Client: The target is an ArnR1-like winged helix-turn-helix domain-containing protein from a marine sediment metagenome.

Target sequence: MLTETERAVLEEIGTKSPQTLAQLKRNLDPNPMVGTETILGGLKRLRSVLEELVAKGLLSSQQDSGAPTKYSITAKGMRELNS

Starting minibinder: SLEDLSPEDLALLADLALWYGAEYVRQLGGLDPEVEEEIEEEVEEEKEEAEAEAGEGDLQARLIRRIRRIQRRIRRLVRRVRRRLAA

Folding the sequences together gives this model.
């Protein structure tokens, strides 16, 4: 079963794919914030959710040399969103 | 601490710190065009300085310097906007 957070992340990537972690952070949490600790905390939480979704086969990740990791929704992920 | 972060995470943090910081200042200034101009100037200055540093020394050290510089630029912008609002 997907948590509310996992479903929200999956839905965002289902709307626009692929996305990097930075793009996802901005899209999912557009409210302005300052302070590196706050931003870093949000990045760590989002990365954890993304890695769990990759482990479940709902997302895939790709990293070209020197580029940020990109996350894409899989066919299984699309089926999960539609269930 | 920043010293514990990988270069990939430092680069992500720098990008987001600039973006979120600029957005914070923009909203604090109520979308005032003068505030927007000041933000654009600071963002461009940051871009120019980062380009001038390219290839100098250790990548991790450069990214930490960029993050700290971004923090200073955002604090400066916040002070200017708050002074404007207090006047």
């Amino acid at each position: 079963m997907l948590t509310e957070t996992e479903r929200a992340v999956l839905e965002e990537i289902g709307t626009k794919s692929p996305q990097t972690l930075a793009q996802l952070k901005r899209n999912l949490d557009p409210n302005p914030m300052v302070g590196t600790e706050t931003i870093l905390g949000g990045l760590k939480r989002l990365r954890s959710v993304l890695e769990e979704l990759v482990a479940k086969g709902l997302l895939s990740s790709q990293q070209d040399s020197g580029a940020p990791t990109k996350y894409s929704i899989t066919a299984k992920g699309m089926r999960e969103l539609n269930s | 601490s920043l010293e514990d972060l990988s270069p990939e995470d430092l680069a992500l943090l720098a990008d987001l710190a600039l973006w979120y910081g600029a957005e914070y200042v923009r909203q604090l200034g109520g979308l005032d065009p003068e505030v927007e101009e000041e933000i654009e100037e600071e963002v461009e200055e940051e871009k120019e300085e980062a380009e001038a540093e390219a290839g100098e020394g250790d990548l991790q050290a450069r990214l930490i310097r960029r993050i700290r510089r971004i923090q200073r630029r955002i604090r400066r912008l916040v002070r200017r906007v708050r002074r404007r609002l207090a006047a």

Consultant: All structures and binding effects here are computed predictions that only experiments could confirm.

Client: What does L13F do to the binder as a first step?

Consultant: It ranks lower than the starting design, which remains our reference, the best design so far. Leu13, in the binder's first helix, rests against the target's Thr36 and Ile39. With phenylalanine, the complex cannot be modelled reliably. A rigid ring may fit poorly in a space that suits leucine.

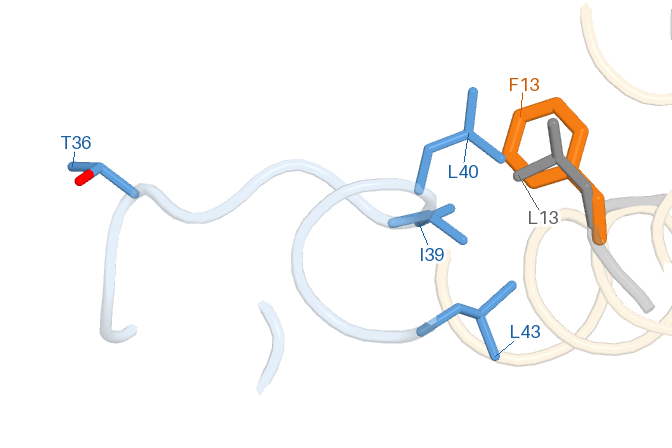
L13F is shown near target Thr36, Ile39, Leu40 and Leu43, with the old side chain gray, the new one orange and target residues blue. Throughout, dashed lines are the polar contacts of just the one model drawn; the text counts only contacts that most of the models share.

Client: What about E23Q?

Consultant: This variant ranks higher and becomes the reference. Glutamate and glutamine at this first-helix position both lie against target Pro32, so the contacts do not explain the gain. Shedding a negative charge beside a nonpolar ring may help.

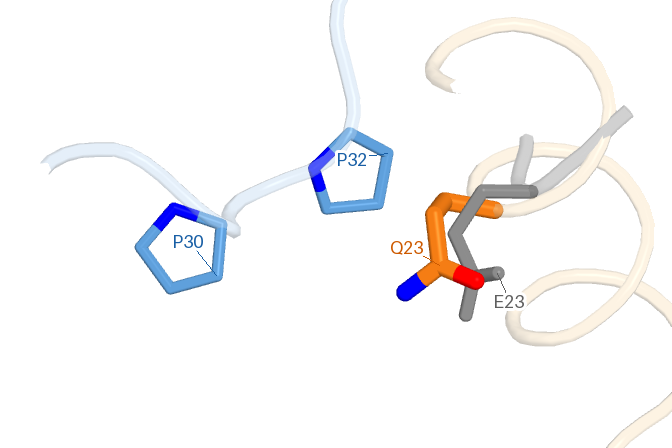
E23Q is shown with target Pro30 and Pro32.

Client: And G21L+Q27E?

Consultant: The pair is far inferior by the score and is dropped. In the reference, binder Gly21 grazes target Met33 and binder Gln27 leans on target Pro32, while the variant has no dependable placement. Leucine could crowd the glycine's spot, or glutamate could bring unwelcome charge to the proline, but their effects cannot be separated.

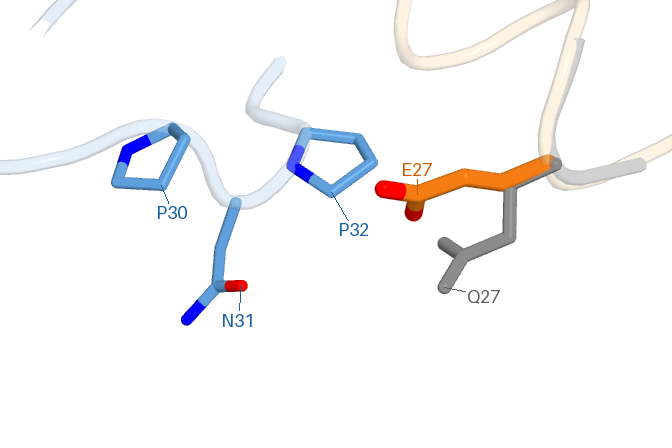
Q27E is shown near target Pro30, Asn31 and Pro32, with the variant laid onto the earlier design's pose.

Client: How does L16A fare?

Consultant: It ranks lower, so Leu16 stays. This first-helix leucine reaches across the target's Ala22, Lys25, Arg26, Ile39 and Leu43, whereas alanine only brushes the last two. In this design, the shorter side chain probably leaves nonpolar surface uncovered.

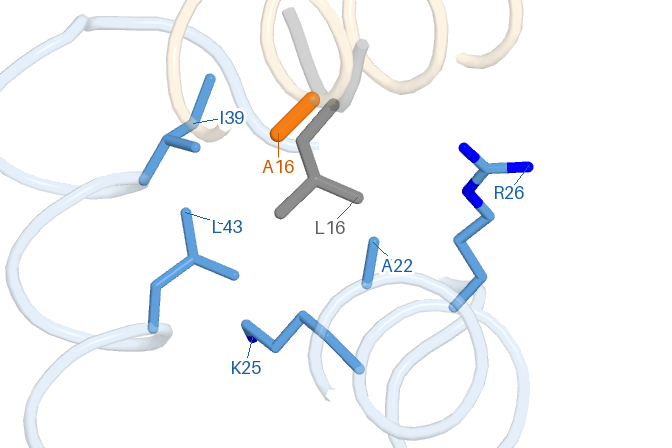
L16A is shown with target Ala22, Lys25, Arg26, Ile39 and Leu43.

Client: Suppose the mutations are W19R+Y20Q.

Consultant: That ranks far lower, and the reference holds. Binder Trp19 lies against target Arg26 and Pro30. Binder Tyr20 hydrogen-bonds to target Lys25 and the backbones of Lys25 and Asp29, while nestling among Asn31, Pro32, Met33 and Ile39. With both rings gone, no trustworthy binding arrangement emerges. Lost aromatic surface and a positive charge near target Arg26 are both plausible causes.

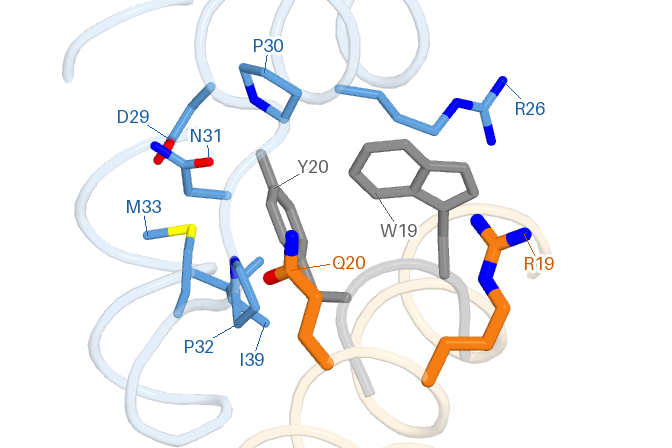
W19R+Y20Q is shown with target residues including Arg26, Asp29, Pro30, Met33 and Ile39.

Client: What happens with L12N+A17L?

Consultant: It is superior by the score, and both mutations carry forward. Binder Asn12 keeps the leucine's contacts with target Leu21 and Ala22, reaches Leu43, and adds a hydrogen bond to the Ala22 backbone. Binder Leu17 skims target Thr36 and Ile39, where alanine skims only Ile39.

Elsewhere, binder Glu8 now meets target Pro68 and hydrogen-bonds to the side chain and backbone of Thr69. Binder Tyr20 loses its bond to the target's Lys25 backbone, and binder Tyr24 eases off target Pro32. The new polar contacts may outweigh those losses, though neither mutation can be credited alone.

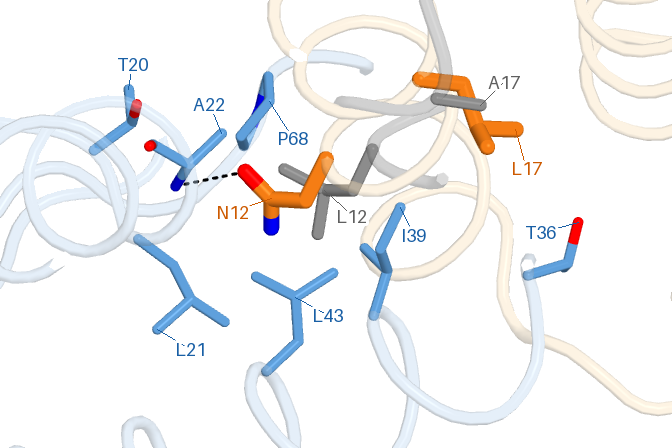
L12N+A17L is shown with target residues including Leu21, Ala22, Thr36, Ile39 and Leu43.

Client: How about L13V+Y24F?

Consultant: By the score it is far inferior, and it is set aside. Binder Leu13 sits firmly against target Thr36 and Ile39, but valine makes only glancing contact with them and with Leu40 and Leu43. Binder Phe24 loses the tyrosine's faint touch on target Pro32. I suspect the shorter valine, which is also less suited to helices, but the pair does not isolate it.

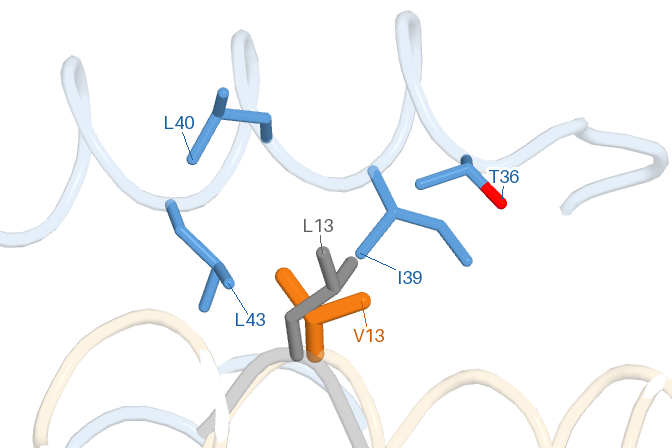
L13V is shown with target Thr36, Ile39, Leu40 and Leu43.

Client: And Y24L by itself?

Consultant: It ranks about level, so tyrosine stays. Leucine lightly touches target Pro32 and Val34, much as tyrosine grazes Pro32. Binder Leu13 gains target Leu40, while binder Asn12 loses Leu43. The aromatic ring at 24 appears dispensable.

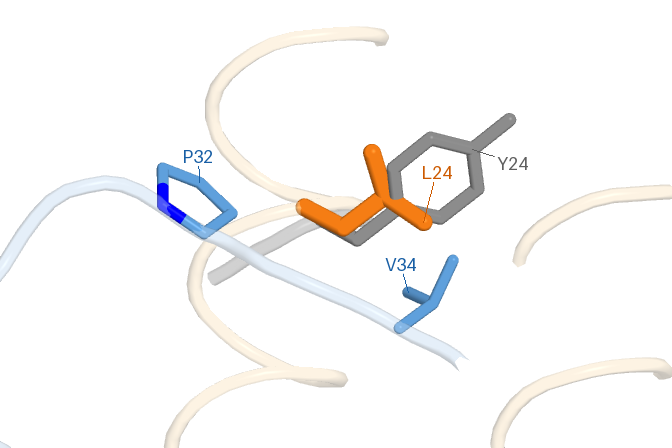
Y24L is shown with target Pro32 and Val34.

Client: What does L16A do on the current reference?

Consultant: Here it ranks higher and is adopted. Alanine again gives up the leucine's broad contact, only brushing target Ala22, Ile39 and Leu43. However, binder Leu13 shifts from target Ile39 to Leu40 and Leu43, and binder Leu17 settles onto Thr36. Binder Asn12 loses target Leu43, and binder Tyr20 loses Asn31.

The background differs from the earlier attempt only by L12N+A17L. With those neighbours, a small residue at 16 may let the helix seat differently, so a mutation's value depends on its surroundings.

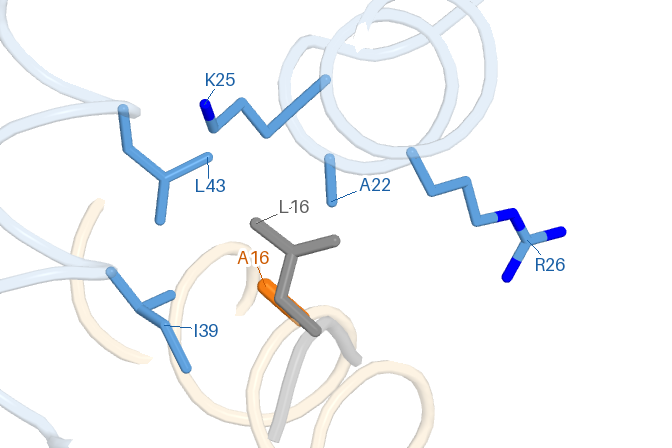
L16A is shown amid target Ala22, Lys25, Arg26, Ile39 and Leu43.

Client: What about Q71Y?

Consultant: It is inferior by the score, and Gln71 is retained. From the binder's third helix, glutamine hydrogen-bonds to target Thr36, while tyrosine finds no lasting partner. Binder Leu17 also loses Thr36, and binder Asn12 no longer nestles against target Ala22. A flexible amide seems a better match for the threonine than a bulky ring.

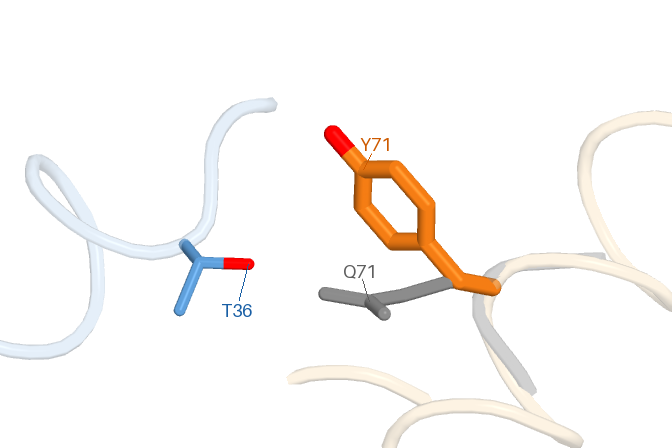
Q71Y is shown with target Thr36.

Client: Where does E8R land?

Consultant: It ranks lower, leaving the reference unchanged. Binder Glu8 lies against target Pro68 and hydrogen-bonds to Thr69. Arginine instead lies along target Gln63 and Arg47, putting like charges close together. Binder Asn12 switches its hydrogen bonding from target Ala22 to Thr69, binder Ala11 gains Ala67, and binder Leu13 loses Leu43. Repulsion and this rearrangement may both contribute.

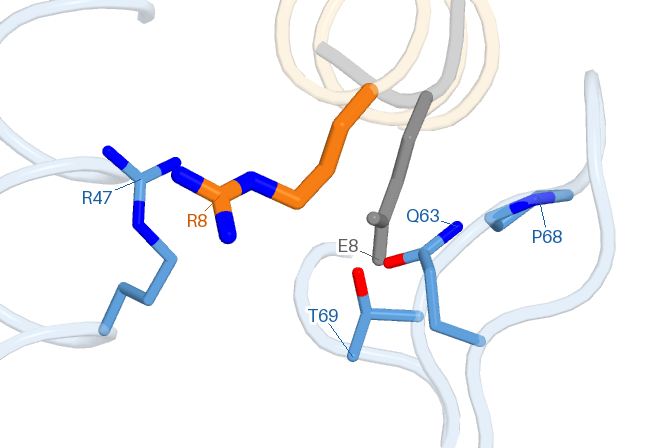
E8R is shown with target Arg47, Gln63, Pro68 and Thr69.

Client: And Q23A?

Consultant: The two are roughly tied by the score, so glutamine stays. Alanine sits against target Pro32, which glutamine now only grazes, and binder Tyr20 gains a hydrogen bond to target Lys25. The amide looks unnecessary, consistent with the gain from E23Q coming from charge removal.

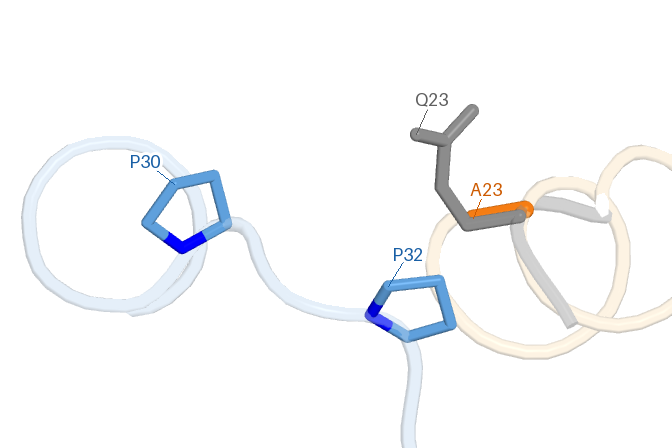
Q23A is shown with target Pro30 and Pro32.

Client: What comes of G30E?

Consultant: The ranking is essentially unchanged, and the mutation is not kept. Position 30 lies in a binder loop, where neither residue makes sustained contact with the target, which probably explains the tolerance.

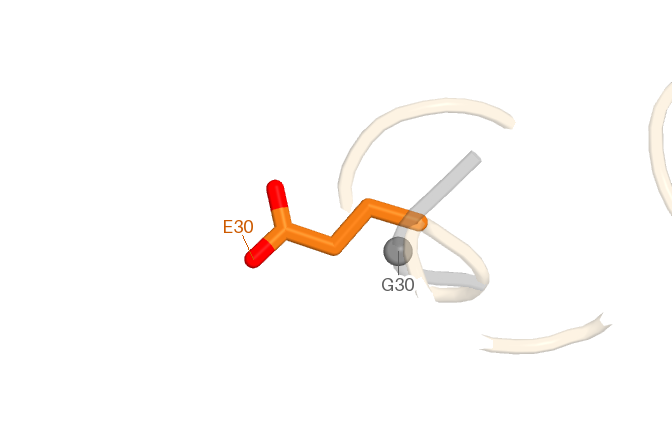
G30E is shown with no target residue close enough to be drawn.

Client: How does Y20R compare?

Consultant: It ranks far lower, so Tyr20 remains. The tyrosine fits against target Lys25, Arg26, Met33 and Ile39 and hydrogen-bonds to the Lys25 and Asp29 backbones. Arginine bonds to the Asp29 and Asn31 backbones, but keeps only Ile39 as a snug neighbour and brings positive charge near Lys25. Hydrogen bonds alone apparently cannot replace the ring's fit.

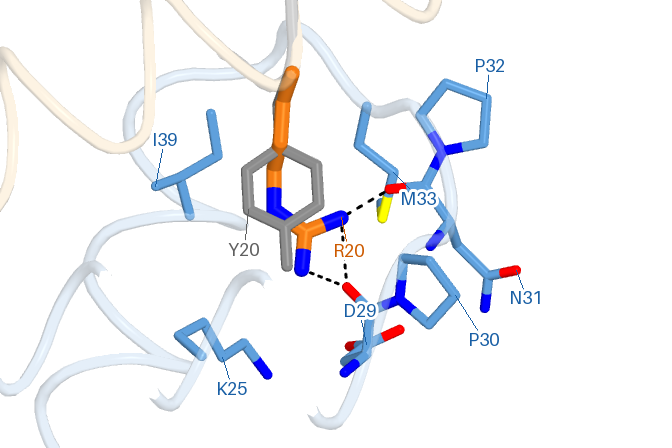
Y20R is shown with target residues including Lys25, Asp29, Asn31, Met33 and Ile39.

Client: What about N12V+L17Y?

Consultant: This combination is far inferior by the score and is rejected. In the reference, binder Asn12 meets target Leu21 and Ala22, bonding to the latter's backbone, and binder Leu17 rests on target Thr36. The variant's position on the target is too uncertain to interpret. Valine's side chain cannot hydrogen-bond and tyrosine may be too large, but either could be responsible.

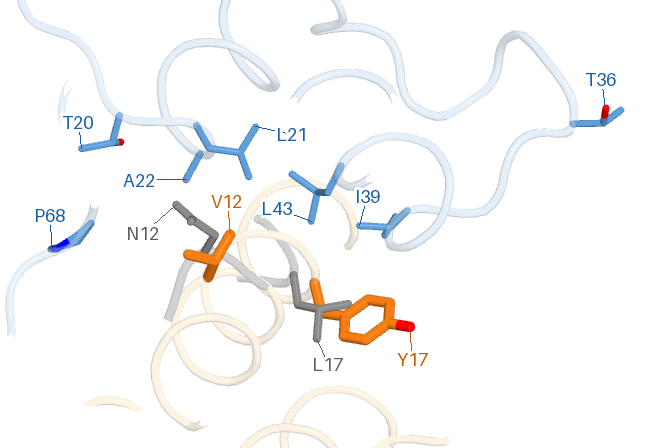
N12V+L17Y is shown with target residues including Leu21, Ala22, Thr36 and Ile39.

Client: And W19Y?

Consultant: It ranks on a par with the reference, which keeps Trp19. Tyrosine preserves the contacts with target Arg26 and Pro30 and adds a hydrogen bond to the Pro30 backbone. Binder Gln23 also bonds to that backbone and meets target Pro32. Either ring seems adequate, and extra hydrogen bonds need not improve predicted binding.

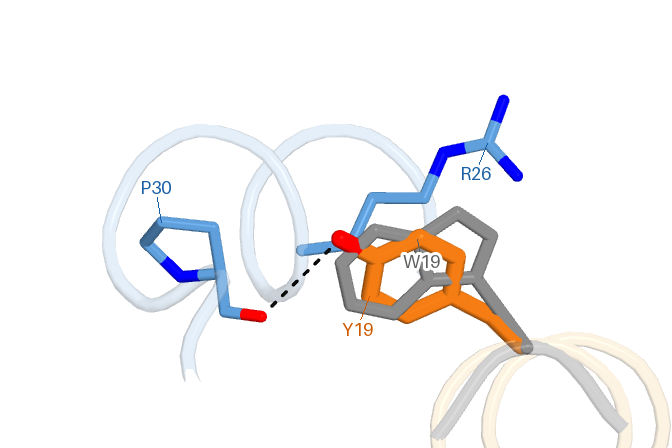
W19Y is shown with target Arg26 and Pro30.

Client: Which design is best overall?

Consultant: The one carrying L12N+L16A+A17L+E23Q. It ranks far higher than the start, and its interface is predicted with confidence.

Final sequence: SLEDLSPEDLANLADALLWYGAQYVRQLGGLDPEVEEEIEEEVEEEKEEAEAEAGEGDLQARLIRRIRRIQRRIRRLVRRVRRRLAA

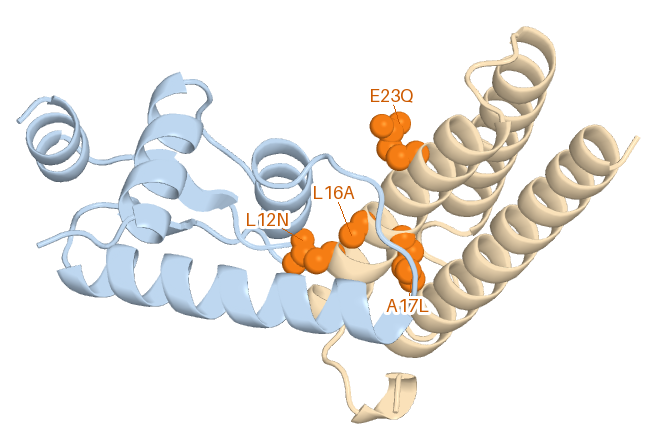
The final complex has the target in pale blue, the binder in pale orange and side chains that differ from the start as orange spheres.

Client: So what does this target want from a binder?

Consultant: The predictions favor an interface carried mainly by the binder's first helix. They favor leucine at 13 against target Thr36, Leu40 and Leu43, and tyrosine at 20 against Lys25, Arg26, Met33 and Ile39, bonding to the nearby backbone. Binder position 19 suits tryptophan or tyrosine over target Arg26 and Pro30. Binder Asn12, bonding to target Ala22, and Leu17, on target Thr36, are favored as a pair, and alanine beats leucine at 16 only in their company.

The favored polar contacts are binder Glu8 with target Thr69 and binder Gln71 with target Thr36. Binder Asp9 forms a salt bridge with target Arg47 and binder Leu5 covers target Leu40, though neither is varied here. Binder position 23 prefers an uncharged residue, while 24 tolerates leucine and 30 tolerates glutamate.

The predictions disfavor arginine at binder positions 8 and 20, near the target's positive charges, and bulky rings at 13 and 71. Valine at 13 and glutamate at 27 are also suspect, though each appears only alongside another mutation.